# Fitting a minibinder to a host attachment protein

How do you hold a surface that is oily in one place and charged right beside it? This site, on the host attachment protein of Myxococcales bacterium FL481, mixes aromatic rings and small alanines with acidic and basic side chains. A binder has to cover the nonpolar parts while compensating any polar groups that it takes away from water.

The target sequence: MKLGNTWILVADASRGRILLQRRDGAALERVFTADFRNPGLEPGPTRRQQHQQRRTGPHSAARRDRSQRHAHAEFARELAGTLDQATHAAALDHIVLVAPPALLGEIRTHMSSPARGRVCAELHKDYVRMTDRELTRRLGDVLYFAPRPAV

The starting minibinder, 93 residues long: SEIRRRLSPEELAAYERIRAAYARLVRRAAGSPDLSWLTPARARFLRKYRELEAEIRRAGPDSPRARQRFVRTAQILLLGAMNQDEEAYLASR

Predicted starting complex, target first:
């Protein structure tokens, strides 16, 4: 792998964050101070839930499933768009994707061709709940000690 | 500016760092007749920063998503300028 700044996206259906490994750094650092949150999957009562007490039939389950798929796609689009912007701005050299299979597939679908070309590793795991220290340790062999091509 | 009043403490810290970087580049441009230091990434950052600030103002200063989008986009542009500077240094060795 060529030396460079690596951005690591760690996400699941409800949350995500992006970490940076600089070309000379061992520890991961946060790129953004605030996590990404999927507003379509936030729990809690709403006025719609109160007005929709009659939604106990089969149609309620189907509508809930369709709404979840929409929220997943919109969240994946937001994450992919952020990686596209960073690629266009030359802010990253490599991308690592860490997410459950369905979300990771959605993210790749929405990524631009240049951004997909920067992806050097994909981990089909939900590591969102790991601390940054635990993640640094878990990803150490993928990020720091991966073999680099001879030139 | 008005955008500072509506930022969370975390957003404010990021915004102030980005604005300071913008101000340094503007001062450097004003104080130098030679612009060879102005890399494509730095030029992109300078050009886009004012547009982003105006966009957030129009989107509504009470919009959490618009503020977050502004801070993230500006951070991305600044990181691009820093990364391009580092690449140029290493290539010159």

At the outset, the binder met the target mainly through its fourth helix. Its Arg72 lay against target Phe32 and Phe36, its Ile76 and Leu79 provided nonpolar contact, and its Asn83, Glu86 and Glu87 made polar interactions. A script chose the edits, applying each set to the current lead. All structures and binding effects here were computed, and only experiments could confirm them.

## Round 1: E10T, R50P and E86L

With E10T, R50P and E86L, the design ranked better than the start and became the current lead. Binder Glu86 had formed a salt bridge with target Arg23, which leucine only grazed. Thr10, in the binder's second helix, gave up a faint contact with target Thr33, while position 50, in the third, had no lasting contact before or after.

Binder Asn83 also traded hydrogen bonds to target Arg23 and Asp93 for one to the Ala91 backbone, and binder Arg19 approached the like-charged target Arg22. These contacts did not readily explain the gain.

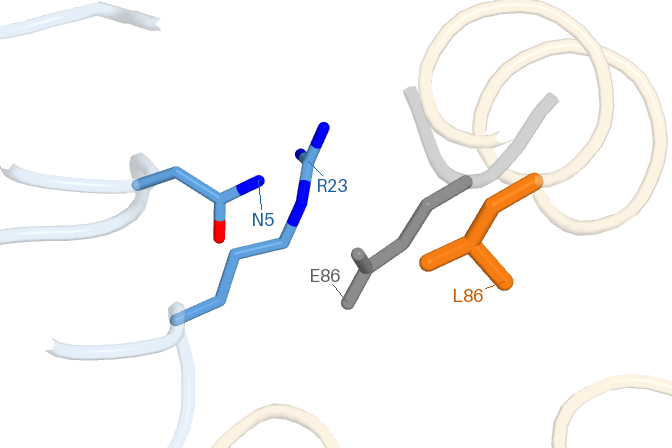
E86L beside target Asn5 and Arg23, with the old side chain in gray, the new one in orange and target residues in blue. Here and below, any dashes link polar atoms that lie close in one sampled model; the text follows the consensus of the predictions, so the two can differ.

## Round 2: I3T, R72L and N83D

The combination of I3T, R72L and N83D ranked far lower, and no reliable binding arrangement emerged. Consider what binder Arg72 had been doing: besides covering the target's phenylalanines, it hydrogen-bonded to the backbone of Ala34 and Asp35 and paired with Glu78. Leucine could offer none of that polar chemistry. The binder also gave up the amide of Asn83 and the isoleucine that had rested on target Arg23 and Asp24, so the blame could not be assigned.

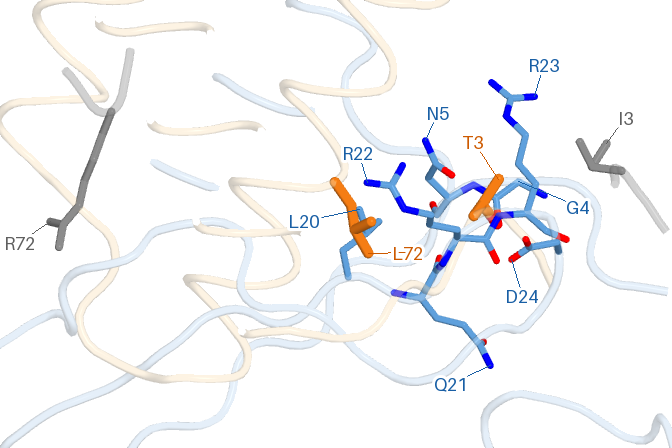
R72L and I3T laid onto the earlier pose, with target residues including Arg22, Arg23 and Asp24.

## Round 3: G80I and N83L

G80I with N83L was predicted to weaken binding greatly, leaving the binder's placement uncertain. Its Gly80 had skimmed the target's loop-side alanines, Ala89 to Ala91, where a branched side chain might have been crowded. A helical turn away, leucine could not reproduce the hydrogen bonds from binder Asn83 to target Asn5 and the backbone of Ala90 and Ala91.

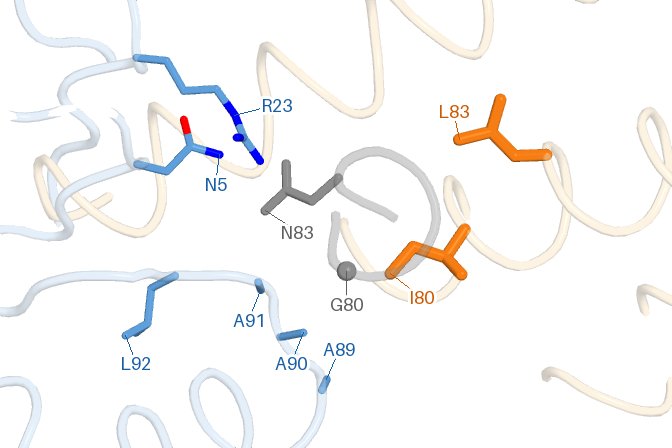
N83L and G80I laid onto the earlier pose, near target Asn5 and Ala89 to Leu92.

## Round 4: L35P and E87D

L35P and E87D made predicted binding much stronger, and this design took over as the current lead. Position 35, in a binder loop, had no steady target contact either way. Shortening binder Glu87 to aspartate removed a salt bridge with target Arg23 and left an acid near target Asp93, hardly an obvious improvement.

But the whole binder shifted. Its Thr10 now met target Thr33, its Arg44 settled against target His88 and Ala89, and its Arg19 left target Arg22. Binder Asn83 lost its bond to the target's Ala91 backbone but again reached Asp93. The benefit plausibly came from this new seating, though neither edit was tested alone.

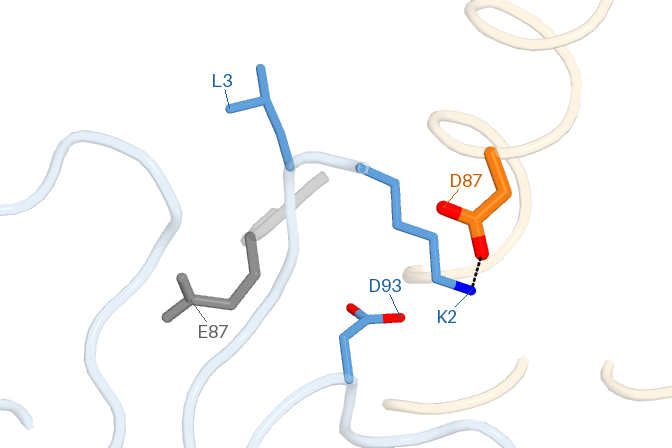
E87D near target Lys2, Leu3 and Asp93, with the old binder laid onto the new pose.

## Round 5: T10I, L79S and N83L

Together, T10I, L79S and N83L were far inferior by the score, and the complex could not be modelled with confidence. Binder Leu79 had leaned on target Trp7, and a small, polar serine would cover that ring poorly. The other edits altered the binder's contact point with target Thr33 and removed the amide that bonded to target Ala90 and Asp93.

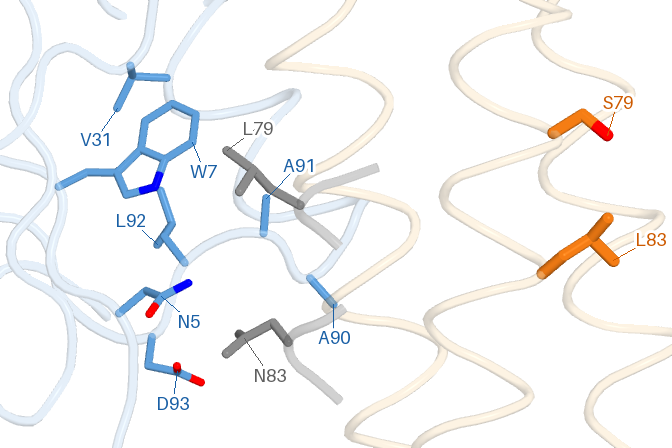
N83L and L79S laid onto the earlier pose, with target Asn5, Trp7, Ala90 and Asp93.

## Round 6: R44W, Q68F and N83I

A design carrying R44W, Q68F and N83I ranked far worse and had no dependable pose. Binder Arg44 had reached from the third helix to hydrogen-bond with the target's His88 backbone, a job for which rigid tryptophan seemed ill suited. Binder Gln68 had only brushed target Ala34 and Asp35, while isoleucine at 83 again took away side-chain hydrogen bonding.

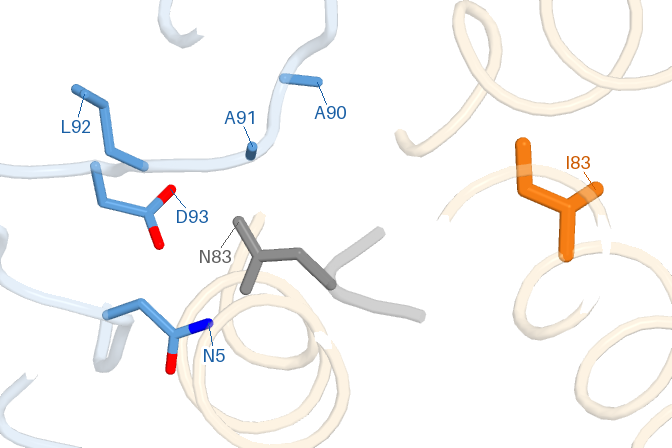
N83I laid onto the earlier pose, beside target Asn5, Ala90 and Asp93.

## Round 7: A41Y and R44D

Predicted binding was weaker with A41Y and R44D. Binder Ala41 had lightly met target Ala89 and Ala90, and Arg44 had held His88, but neither replacement kept a steady contact. Aspartate is short and cannot donate the hydrogen bond that arginine did, which may have mattered. The binder moved, bringing its N-terminus against target Arg23 and Asp24 while losing contacts with Thr33 and Asp93.

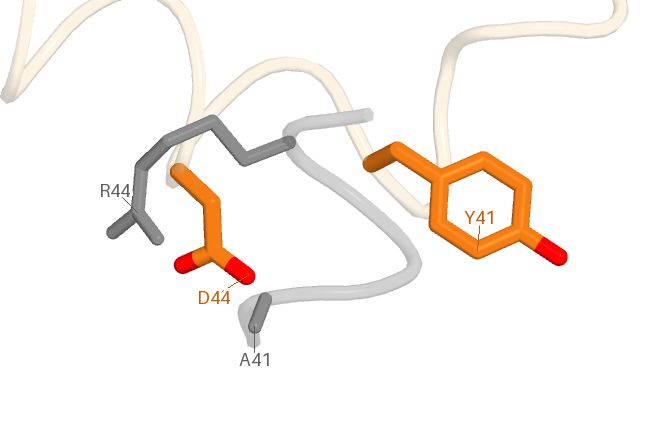
R44D and A41Y, with the old binder laid onto the new pose and no target residue close enough to draw.

## Round 8: A41L, G80K and L86I

A41L, G80K and L86I left the design ranking much lower. Binder Lys80 did lie against target Ala89 and Ala91, but Leu41 made no lasting contact and Ile86 lost target Arg23. In the shifted pose, binder Thr73 gained a hydrogen bond to target Gln85, while binder Thr10 and Arg44 lost their packing. Making room for lysine may have cost more than it returned.

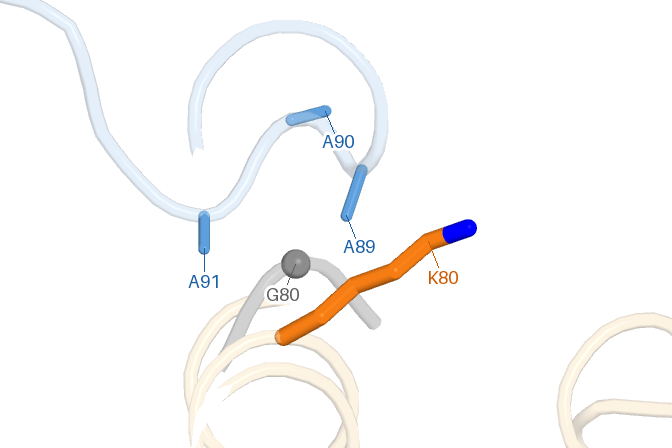
G80K beside target Ala89, Ala90 and Ala91.

## Round 9: Q68F, L77M and G80A

The set Q68F, L77M and G80A was predicted to weaken binding sharply, and no trustworthy pose was found. All the original residues, on the binder's fourth helix, had made only glancing contacts: Gln68 with target Ala34 and Asp35, Leu77 and Gly80 around target Ala89. Perhaps even a methyl group at 80 disturbed the close approach, but the other edits could equally have been responsible.

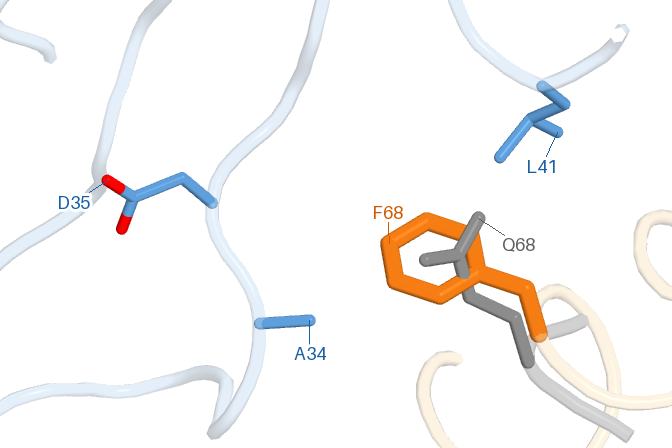
Q68F with target Ala34, Asp35 and Leu41.

## Round 10: R72M, I76F and N83H

R72M, I76F and N83H ranked far below the current lead, without a convincing docked structure. Methionine kept a long chain at binder position 72 but had no charge to offer target Glu78. Binder Ile76 had fitted among target Phe32, Gln85 and Ala86, where a ring might have been awkward. Histidine at 83 could still form hydrogen bonds, though with a different geometry from asparagine.

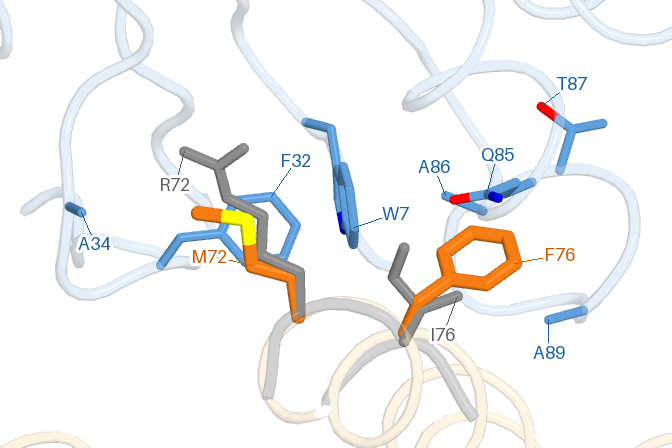
I76F and R72M laid onto the earlier pose, with target Trp7, Phe32, Gln85 and Ala86.

## Round 11: R65S and N83D

With R65S and N83D, predicted binding was far weaker. Binder Arg65 had made only a marginal contact with target Glu78, which serine dropped. Binder Asp83 hydrogen-bonded to target Asn5 but no longer to Ala90 or Asp93, and the Thr10 and Arg44 packing disappeared.

Why might so similar a shape fall short? Asparagine donates hydrogen bonds, whereas charged aspartate only accepts them and would repel Asp93. That was a likely cause, although R65S came along too.

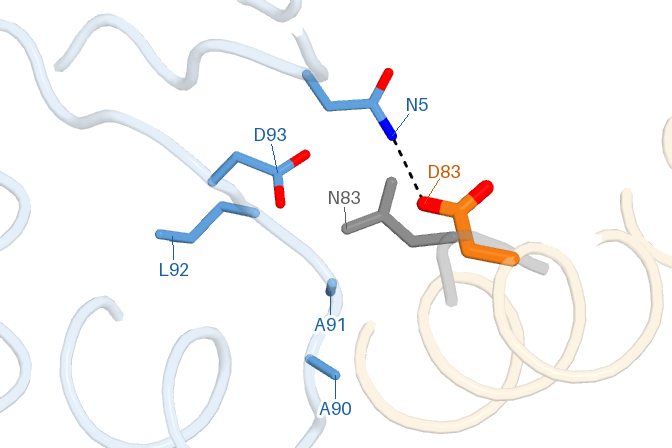
N83D among target Asn5, Ala90, Ala91, Leu92 and Asp93.

## Round 12: A41F, I76T and D87E

A41F, I76T and D87E proved inferior by the score. Binder Phe41 found no steady partner, and the smaller, more polar Thr76 exchanged target Phe32 for Trp7 while keeping Gln85 and Ala86. Binder Glu87 restored the salt bridge to target Arg23. However, binder Arg19 returned to target Arg22, and Thr10 and Arg44 lost their packing. The recovered ion pair apparently could not compensate.

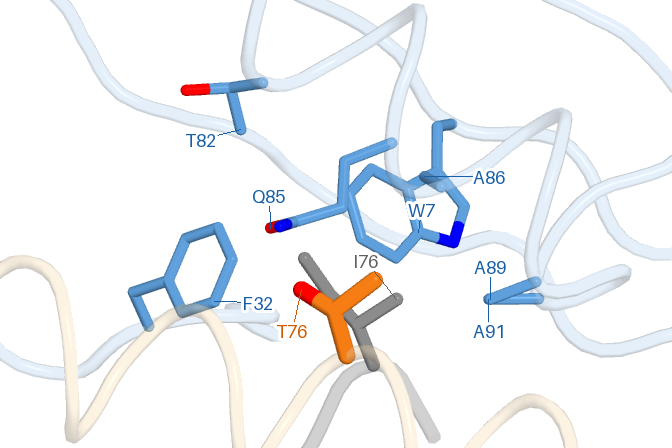
I76T with target Trp7, Phe32, Gln85 and Ala86.

## Round 13: N83L and L86I

Pairing N83L with L86I ranked far worse and left the pose unresolved. Binder Leu86 had rested on target Arg23, and isoleucine changed its branching. Leucine at 83 was the larger chemical change, since it could not bond to the target's Ala90 backbone or Asp93. Leaving those groups without their partner was a plausible penalty.

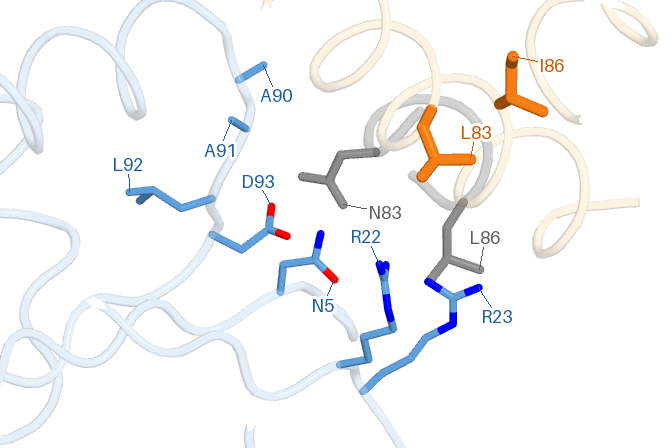
N83L and L86I laid onto the earlier pose, with target Asn5, Arg23, Ala90 and Asp93.

## Round 14: A41N and L79Y

A41N and L79Y were predicted to weaken binding substantially. Binder Tyr79 kept leucine's contact with target Trp7 and added Val31 and Ala91, while Asn41 engaged nothing steadily. Yet the binder moved, its Ile76 reaching Trp7 as its Thr10 and Arg44 lost their packing. The larger ring may have gained local contact at the expense of the overall fit.

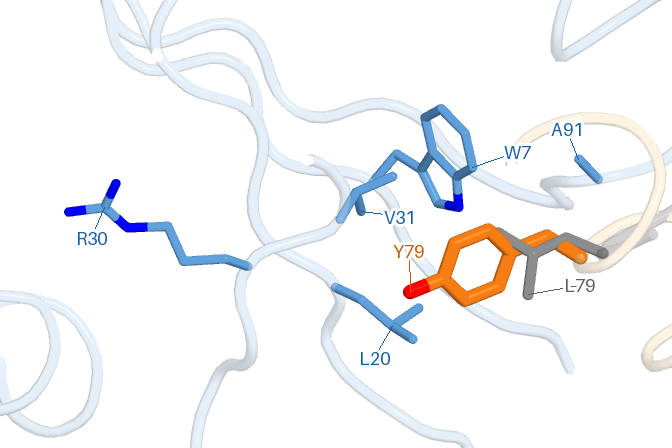
L79Y beside target Trp7, Val31 and Ala91.

## Round 15: R65L, R72Q and Q75L

The variant with R65L, R72Q and Q75L ranked much lower. Binder Gln72 still touched target Phe32 but lost Phe36, the backbone hydrogen bonds and the Glu78 salt bridge, suggesting that both length and charge mattered. Binder Leu65 left Glu78 as well. Binder Leu75 lay on target Phe32, where glutamine had only grazed Val31, but the pose shifted and Thr10 and Arg44 lost their packing.

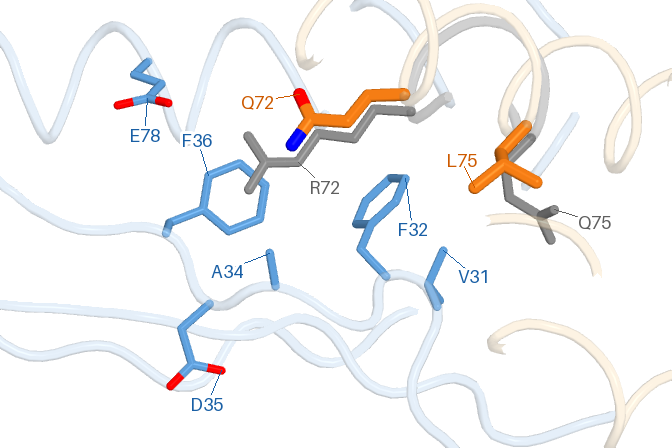
R72Q and Q75L with target Phe32, Ala34, Asp35, Phe36 and Glu78.

## Round 16: A41F, R65S and L86Y

A41F, R65S and L86Y were markedly inferior by the score. Binder Tyr86 stayed against target Arg23, but Phe41 and Ser65 lost the light contacts of their predecessors. As the binder shifted, its Leu7 met target Leu3, its Tyr15 met Arg23 and its Glu16 approached the like-charged target Asp24. That repulsion, with the loss of Thr10 and Arg44 packing, may have outweighed the gains.

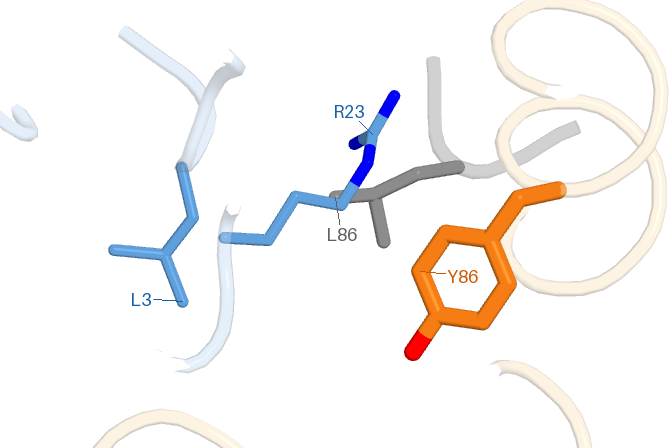
L86Y near target Leu3 and Arg23.

## Round 17: Q75H, L86R and D87S

Predicted binding became much weaker with Q75H, L86R and D87S. Binder His75 improved on glutamine's faint touch, hydrogen-bonding to the target's Val31 backbone and lying against Val31 and Phe32. Binder Ser87 removed the negative charge near target Asp93. However, binder Arg86 did not keep leucine's contact with target Arg23, possibly through charge repulsion, and the Thr10 and Arg44 packing was lost again.

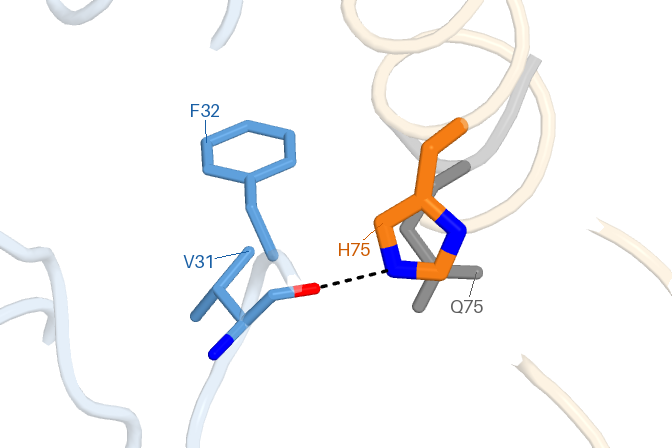
Q75H beside target Val31 and Phe32.

## What the target asks of a binder

The best design came from round 4 and carried E10T, L35P, R50P, E86L and E87D. It ranked far better than the start, with a confidently predicted interface.

Its sequence: SEIRRRLSPTELAAYERIRAAYARLVRRAAGSPDPSWLTPARARFLRKYPELEAEIRRAGPDSPRARQRFVRTAQILLLGAMNQDLDAYLASR

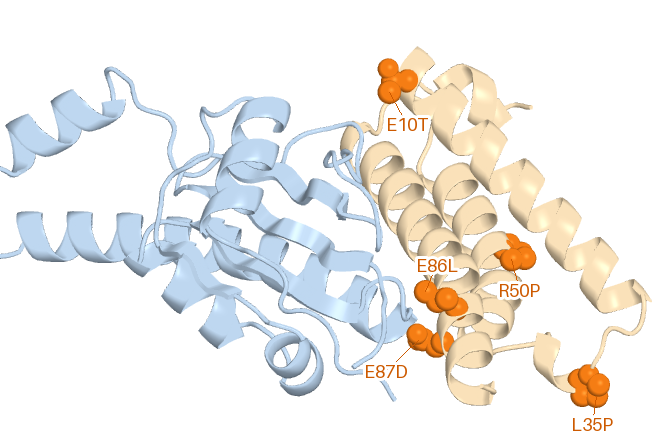
The whole final complex, with the target in pale blue, the binder in pale orange and side chains that differ from the start as orange spheres.

Because edits always came in groups, the preferences at individual positions remained inferences. The predictions favored a core on the binder's fourth helix. At 72 they favored arginine, long enough to cover target Phe32 and Phe36 while bonding to the nearby backbone and Glu78. At 76 and 79 they favored medium-sized aliphatic side chains, against target Phe32 and Ala86 and against Trp7, respectively. At 83 they favored asparagine, a compact, neutral donor for the target's Ala90 backbone and Asp93. Every design that replaced Arg72 or Asn83 ranked far lower.

Around that core, the favored pose had binder Thr10 on target Thr33, Arg44 on His88 and Ala89, Gln84 on Ala90 and Leu86 on Arg23. The predictions argued against enlarging binder Ala41 or Gly80, and against accepting a new salt bridge or aromatic contact at the cost of that seating.